The binder covered one face of the β-strands of a hemagglutinin from Pseudomonadota, a surface of nonpolar side chains interspersed with polar ones.

Target sequence: MNDTDAVNYAQLKRSVEEANTYTDQKMGEMNSKIKGVENKMSGGIASAMAMAGLPQAYAPGANMTSIAGGTFNGESAVAIGVSMVSESGGWVYKLQGTSNSQGDYSAAIGAGFQW

Starting binder, a 65-residue helical minibinder: SIRGFAEFTMKQAKRLARENPGSELIRMALVAMLETLGNSIAEFDPDQLDAAIELYEDAIEIRNQ

Predicted complex (target, then binder):
């Protein structure tokens, strides 16, 4: 092995080590991104579960303010709702807002007619 | 009416924000609620745009607490 061959082998070995290090770093970054997505999704599900737990006003002319909580896979959420029934009792309106442990917030609005 | 619902919503949001001044979860849930009703009014009942503006102003106020 002459001096040129030894330098080329050293350069090749260093390049392989750098590629392995880069690959390990990218795998770690990908795993962190996957975990982040899982947590965000679980927070969104917790928000939806909290909304599903909110009661609404039922009687003609009644109003309601409500609160509920939800949890899913280690994430949690709080939902707050307001609702109103028309004086005739025919129309019901509701509005819901949420915040979750991922720092995300969401809302929903609905209206219905009953007879 | 949609204006009556907006006024009720704003009244309750201000009350809940006042009663829970240290809760980021409650504050942001209230902001989401107010902004969503404001958006719905602006989109579907532009004759009530002043109500939507009031909702957005209350959301900004609660967000900045």
């Amino acid at each position: 092995m002459n001096d040129t061959d030894a330098v080329n082998y050293a350069q090749l070995k260093r390049s392989v080590e750098e590629a392995n290090t880069y690959t390990d770093q990218k795998m770690g970054e990908m795993n962190s991104k996957i975990k982040g997505v899982e947590n965000k999704m679980s927070g969104g599900i917790a928000s939806a579960m909290a909304m599903a737990g909110l009661p609404q006003a039922y009687a003609p002319g009644a109003n309601m303010t409500s609160i509920a909580g939800g949890t899913f896979n280690g994430e949690s959420a709080v939902a707050i709702g307001v609702s109103m029934v028309s004086e005739s009792g025919g129309w019901v309106y509701k509005l819901q807002g949420t915040s979750n442990s991922q720092g995300d917030y969401s809302a929903a609005i609905g209206a219905g007619f009953q007879w | 009416s949609i204006r009556g619902f907006a006024e009720f919503t704003m009244k309750q949001a201000k009350r809940l924000a006042r009663e829970n001044p240290g809760s980021e979860l409650i504050r942001m849930a209230l902001v989401a609620m107010l902004e969503t009703l404001g958006n719905s009014i602006a989109e579907f009942d532009p004759d009530q745009l002043d109500a939507a503006i009031e909702l957005y102003e209350d959301a900004i106020e609660i967000r900045n607490q």

At the outset, the binder's first helix lay over target N63, T65, V82 to M84 and Y93 to L95. Its second helix crossed target I80, V82, L95, T98 to N100, Y105 and A107. All structures and changes in binding described here came from computation, not experiment. Each round made mutations in the parent sequence, meaning the best binder up to that point.

## Round 1

I26→V/M33→F gave a large predicted loss and was dropped. In the binder's second helix, I26 had rested on target I80, and M33 on target V82 and L95. The mutant could not be placed reliably, so its contacts are unknown. A rigid ring may have fitted poorly where flexible methionine lay, though the shorter valine could also have contributed.

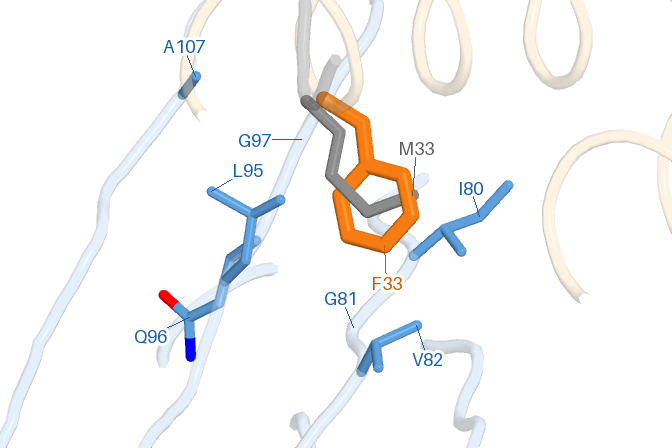
M33→F near target I80, V82 and L95, with the old side chain gray, the new one orange and target residues blue. Each close-up shows one of several predicted models, with close polar atoms joined by dashes; the text follows the consensus of the predictions, so the two can differ.

## Round 2

R15→H/L25→F reduced predicted binding, and the parent sequence stayed. In the first helix, H15 lost arginine's marginal contact with target T65. F25 still touched target S99 but traded N100 for V78 and I80, while binder A32 left target Y105. The added nonpolar packing does not explain a loss.

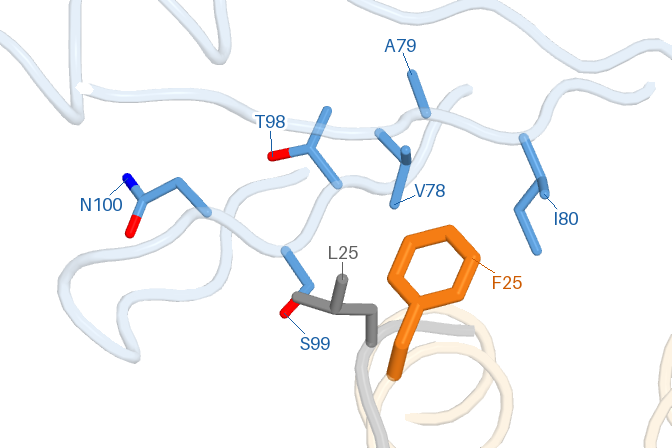
L25→F beside target V78, I80, S99 and N100.

## Round 3

With L25→S/M33→Y, predicted binding fell sharply, and the pair was discarded. No dependable bound structure emerged. Serine removed most of the side chain that had covered target S99 and N100, and tyrosine brought a bulky ring to the site by target V82 and L95. Either could have been responsible.

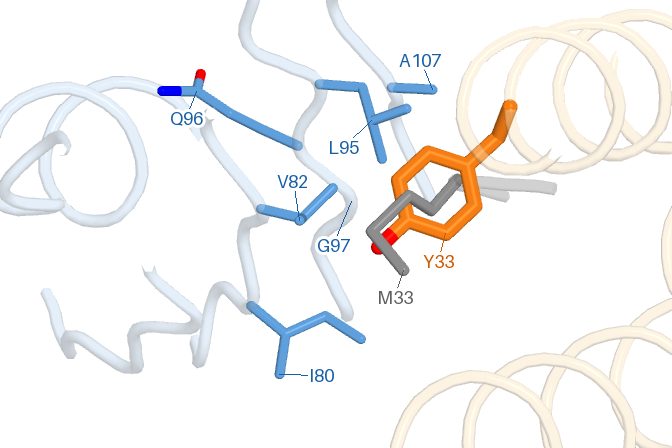
M33→Y among target I80, V82, L95 and G97.

## Round 4

S40→T/R63→K left predicted binding essentially unchanged and was not kept. Threonine's extra methyl group turned a glancing contact with target I109 into packing. In the binder's third helix, K63 lost arginine's faint contact with target Y105. Both effects may have been small, or they may have cancelled.

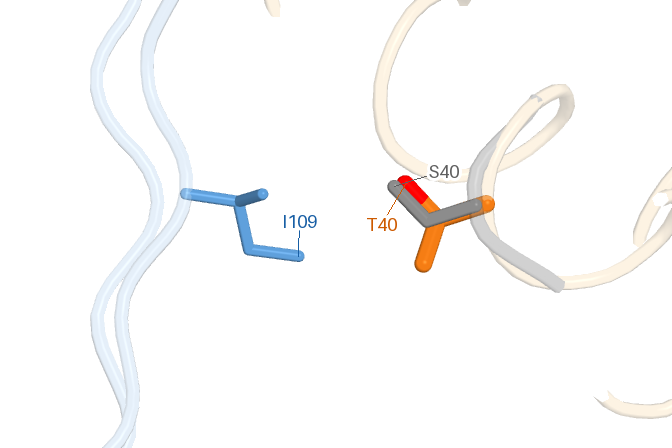
S40→T next to target I109.

## Round 5

G4→E/L25→H produced a predicted gain and became the parent sequence. In the first helix, E4 lay against target M84, which glycine had hardly reached. H25 stayed on target S99 and added a hydrogen bond to it, something leucine's side chain cannot do. Binder I2 also picked up target Y93, and binder M33 reached target I80 and Q96, although other contacts with I80 and Y105 lapsed. Histidine plausibly suited this polar patch, and glutamate favors a helix more than glycine does, but their contributions were not separated.

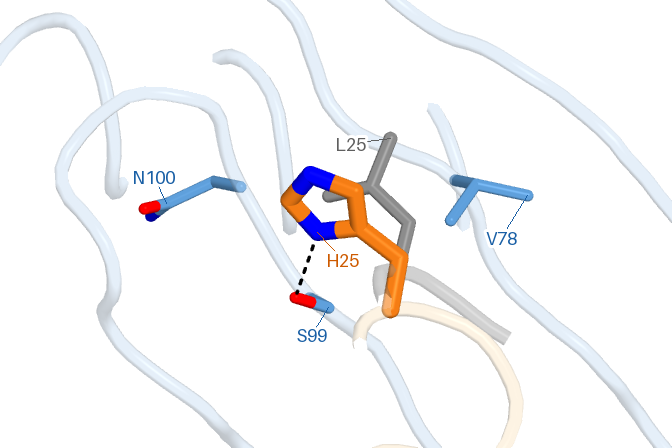
L25→H near target V78, S99 and N100.

## Round 6

E4→A/R15→L made no appreciable difference to predicted binding, so E4 and R15 remained. A4 only brushed target M84, and L15 made no lasting contact with the target. This suggests that neither glutamate's packing nor arginine's brush with target T65 was essential.

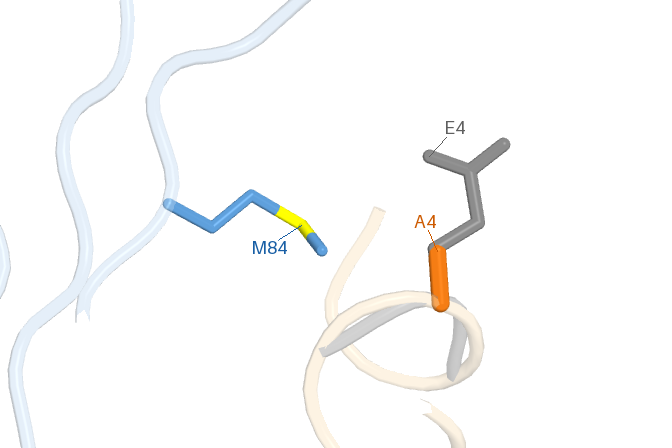
E4→A beside target M84.

## Round 7

The L16→K/L37→M mutant was a poorer predicted binder and was set aside. K16, in the first helix, still grazed target T65 but no longer I80. M37, in the second, packed against target L95 as leucine had. Binder E4 left target M84, while H25 and A32 gained contacts. These shifts offer no clear cause for the loss.

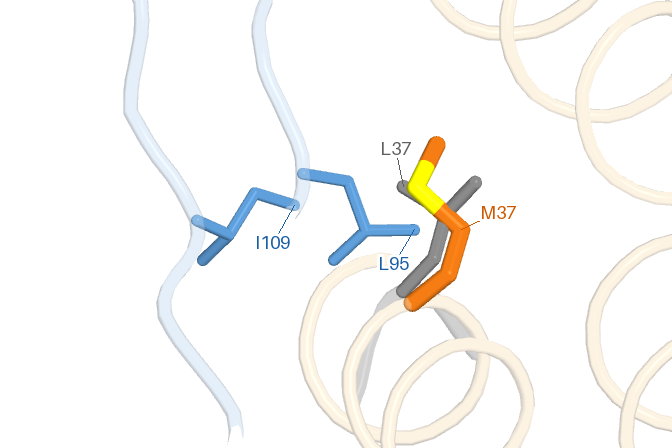
L37→M near target L95 and I109.

## Round 8

F5→Y/L37→E brought a predicted loss and was not carried forward. Binder F5 had nestled among target V82, S83, M84, Y93, K94 and L95, whereas Y5 retained only M84 and Y93. E37 exchanged packing on target L95 for a hydrogen bond to Y93. Binder F8 and M33 both left target V82. Adding a hydroxyl and a charge probably disturbed this nonpolar patch, and new contacts from binder A6 and T9 did not compensate.

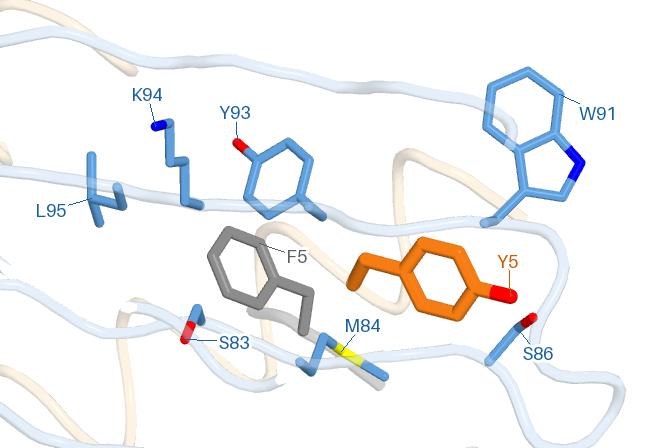
F5→Y with target M84, Y93, K94 and L95.

## Round 9

L37→R/S40→H caused a large predicted loss, leaving the parent sequence in place. Binder L37 had sat on target L95, with S40 just reaching target I109. The mutant had no trustworthy placement, but larger, polar side chains seem a poor match for these aliphatic neighbors.

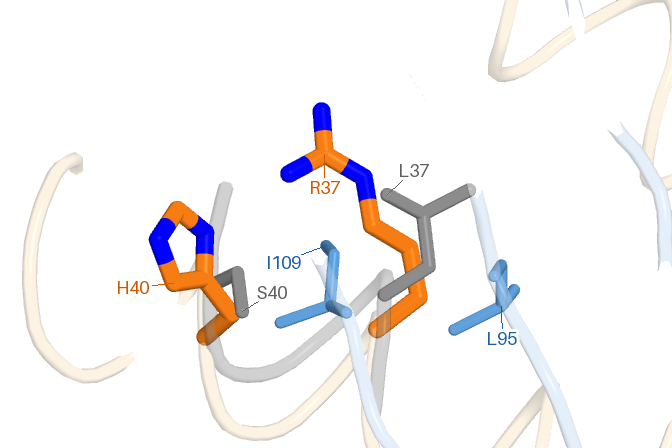
L37→R/S40→H opposite target L95 and I109.

## Round 10

A29→Y/A32→D made a much poorer predicted binder and was rejected. In the middle of the second helix, A29 had lain on target G97 and T98. Y29 kept both, added target I80 and Y105, and hydrogen-bonded to the backbone of I80 and G97. D32, like alanine, only skimmed target S106 and A107. However, binder I26 lost target I80 and binder M33 lost target V82. The ring may have displaced its neighbors, or aspartate may have been costly to shield from water.

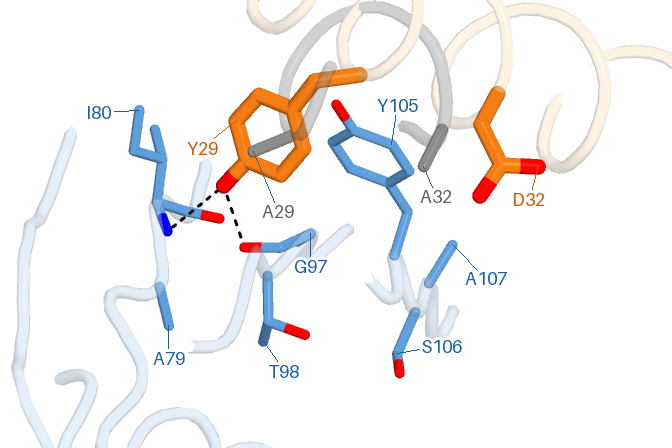
A29→Y/A32→D over target I80, G97, T98, Y105 and A107.

## Round 11

After S1→N/T9→D, predicted binding was reduced, and neither mutation was retained. N1, at the binder's tip, packed on target Y93, which serine had scarcely touched. D9, in the first helix, kept threonine's contact with target V82 and added N63. The contacts alone do not account for the result, although a charge against valine could be unfavorable.

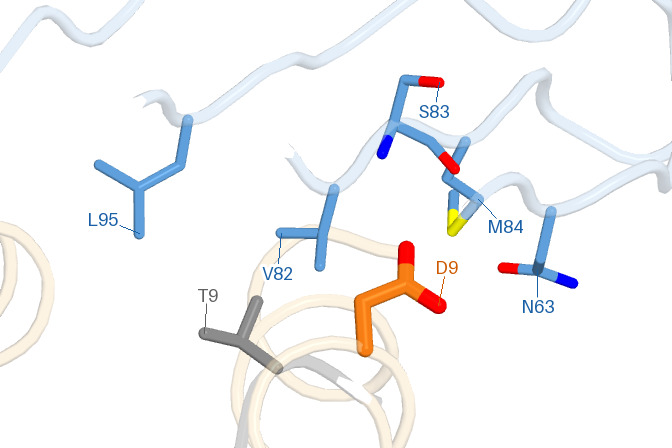
T9→D near target N63, V82 and M84.

## Round 12

F8→S/Q12→E improved predicted binding, and this mutant became the parent sequence. Both positions lie in the first helix. F8 had covered target N63, V82 and M84, while the much smaller S8 hydrogen-bonded to N63. Q12 had only grazed target T65 and V82 in the parent, but E12 packed on both and hydrogen-bonded to T65. Binder I26 lost target I80. Removing the ring may have let the helix settle, or the carboxylate may have been a better partner for threonine's hydroxyl.

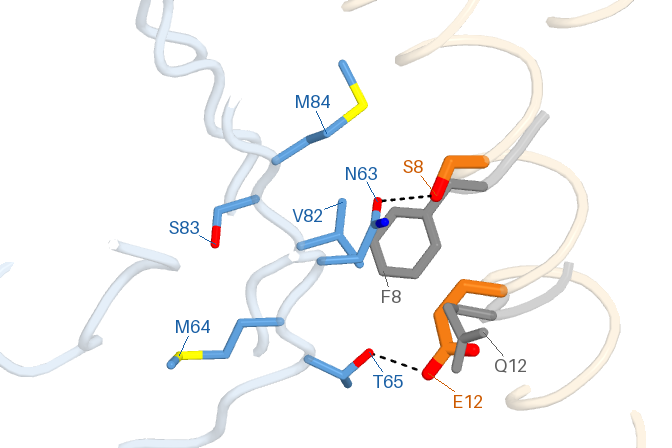
F8→S/Q12→E facing target N63, T65, V82 and M84.

## Round 13

For F5→V/L37→F, the predicted loss was large, and the pair was abandoned. V5 reached only target M84 and Y93, giving up V82, S83, K94 and L95. F37 touched target L95 and I109, just as leucine had. Nearby, binder I2 and E4 lost their packing and S8 lost its hydrogen bond. Valine probably could not seat the first helix as phenylalanine had, though crowding by F37 cannot be excluded.

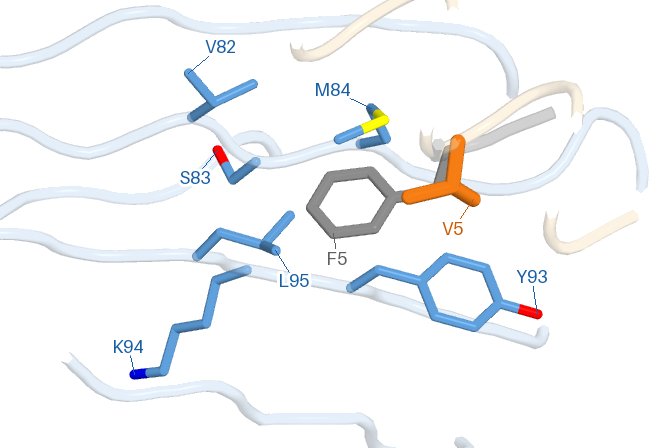
F5→V amid target V82, M84, Y93 and L95.

## Round 14

S8→V/A29→V yielded a better predicted binder, which took over as the parent sequence. V8 replaced serine's hydrogen bond to target N63 with packing. V29 kept alanine's contacts with target I80, G97 and T98 and extended to S99 and Y105. Binder H25 moved its hydrogen bond from target S99 to Y105, and binder T9 left target V82. Because glycine has no side chain, target G97 likely leaves a shallow hollow that valine could fill without tyrosine's bulk, but V8 may share the credit.

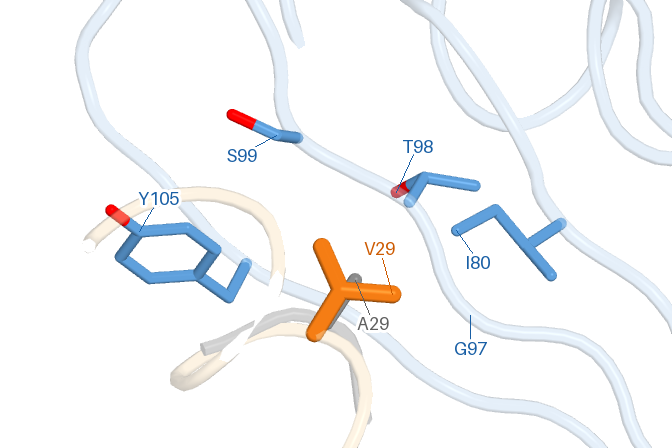
A29→V over target I80, G97, T98, S99 and Y105.

## Round 15

L16→A/M28→R had no clear effect on predicted binding and was not adopted. A16 lost leucine's light contacts with target T65 and I80. In the second helix, R28 lay against target Y105 as methionine had, presumably using its long aliphatic stem. Binder T9 regained target V82, while binder E12 lost its hydrogen bond to target T65, so that bond may be dispensable.

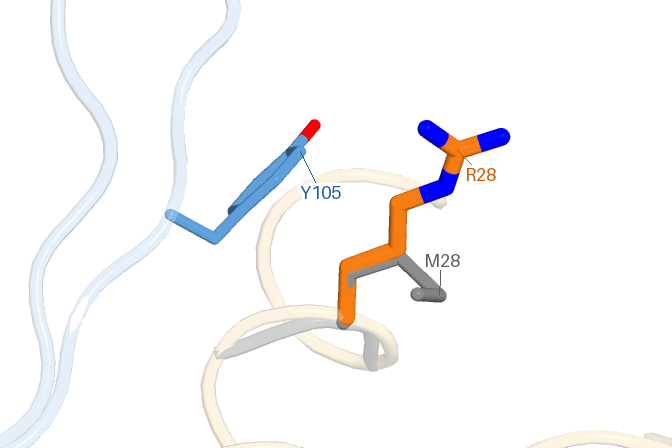
M28→R against target Y105.

## Round 16

E24→L/H25→L greatly reduced predicted binding, so the parent sequence was kept. Near the start of the second helix, E24 had barely met target Y105, while H25 had hydrogen-bonded to it. The mutant's position on the target was too uncertain to interpret. Losing that bond may have mattered, but the starting binder had a modelled interface with L25, so L24 or the changed surroundings probably contributed.

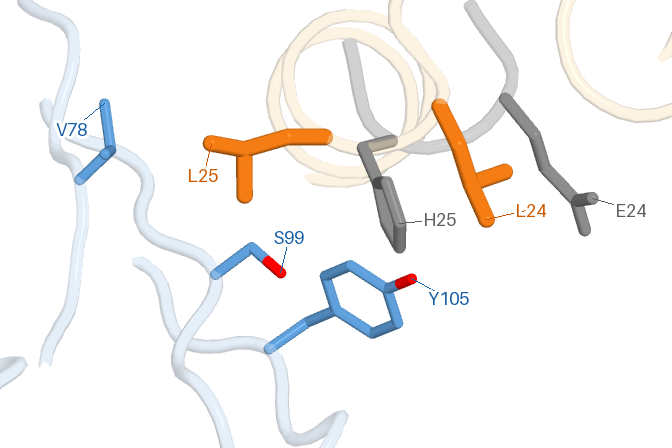
E24→L/H25→L near target V78, S99 and Y105.

## Round 17

E4→V/M33→Y ended in a large predicted loss and was not taken up. V4 preserved the contact with target M84. Y33 kept methionine's contacts with target L95, Q96 and G97 and added I80. On either side of it, binder H25 lost its hydrogen bond to target Y105 and binder L37 lost target I109. The ring may have pushed the second helix out of place, consistent with the earlier aromatic mutations at this position.

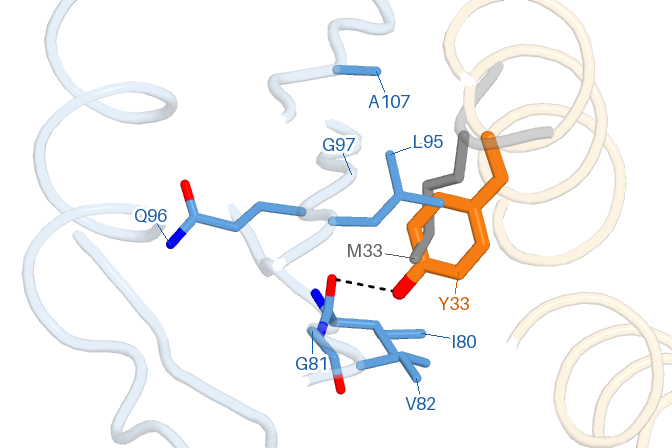
M33→Y beside target I80, L95, Q96 and G97.

## What the target wants

The best design came from round 14 and carried G4→E/F8→V/Q12→E/L25→H/A29→V. It was a far better predicted binder than the start, with a confidently modelled interface.

Final sequence: SIREFAEVTMKEAKRLARENPGSEHIRMVLVAMLETLGNSIAEFDPDQLDAAIELYEDAIEIRNQ

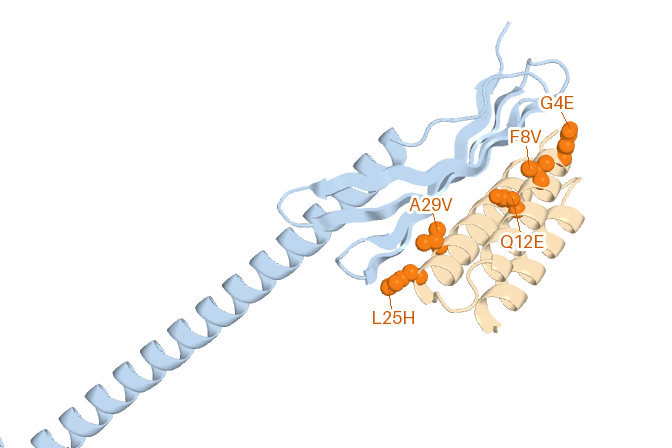
The final complex, with the target pale blue, the binder pale orange and side chains that differ from the start as orange spheres.

Mutations always came in pairs, so preferences at single positions are inferences. The predictions favor a nonpolar core: binder F5 among target V82, M84, Y93 and L95, flexible M33 along target L95 to G97, L37 on target L95 and I109, and compact V29 over target G97 and T98.

Around that core, they favor serine or valine at binder position 8, facing target N63, and polar partners at the edges, with E12 by target T65 and H25 by target S99 or Y105. Binder positions 4, 15, 16, 28, 40 and 63 each tolerated at least one alternative.

The predictions argue against replacing binder F5 or L37, placing an aromatic ring at 29 or 33, or introducing aspartate at 9 or 32. On this surface, side chains sized to fit their sites mattered more to predicted binding than added contacts did.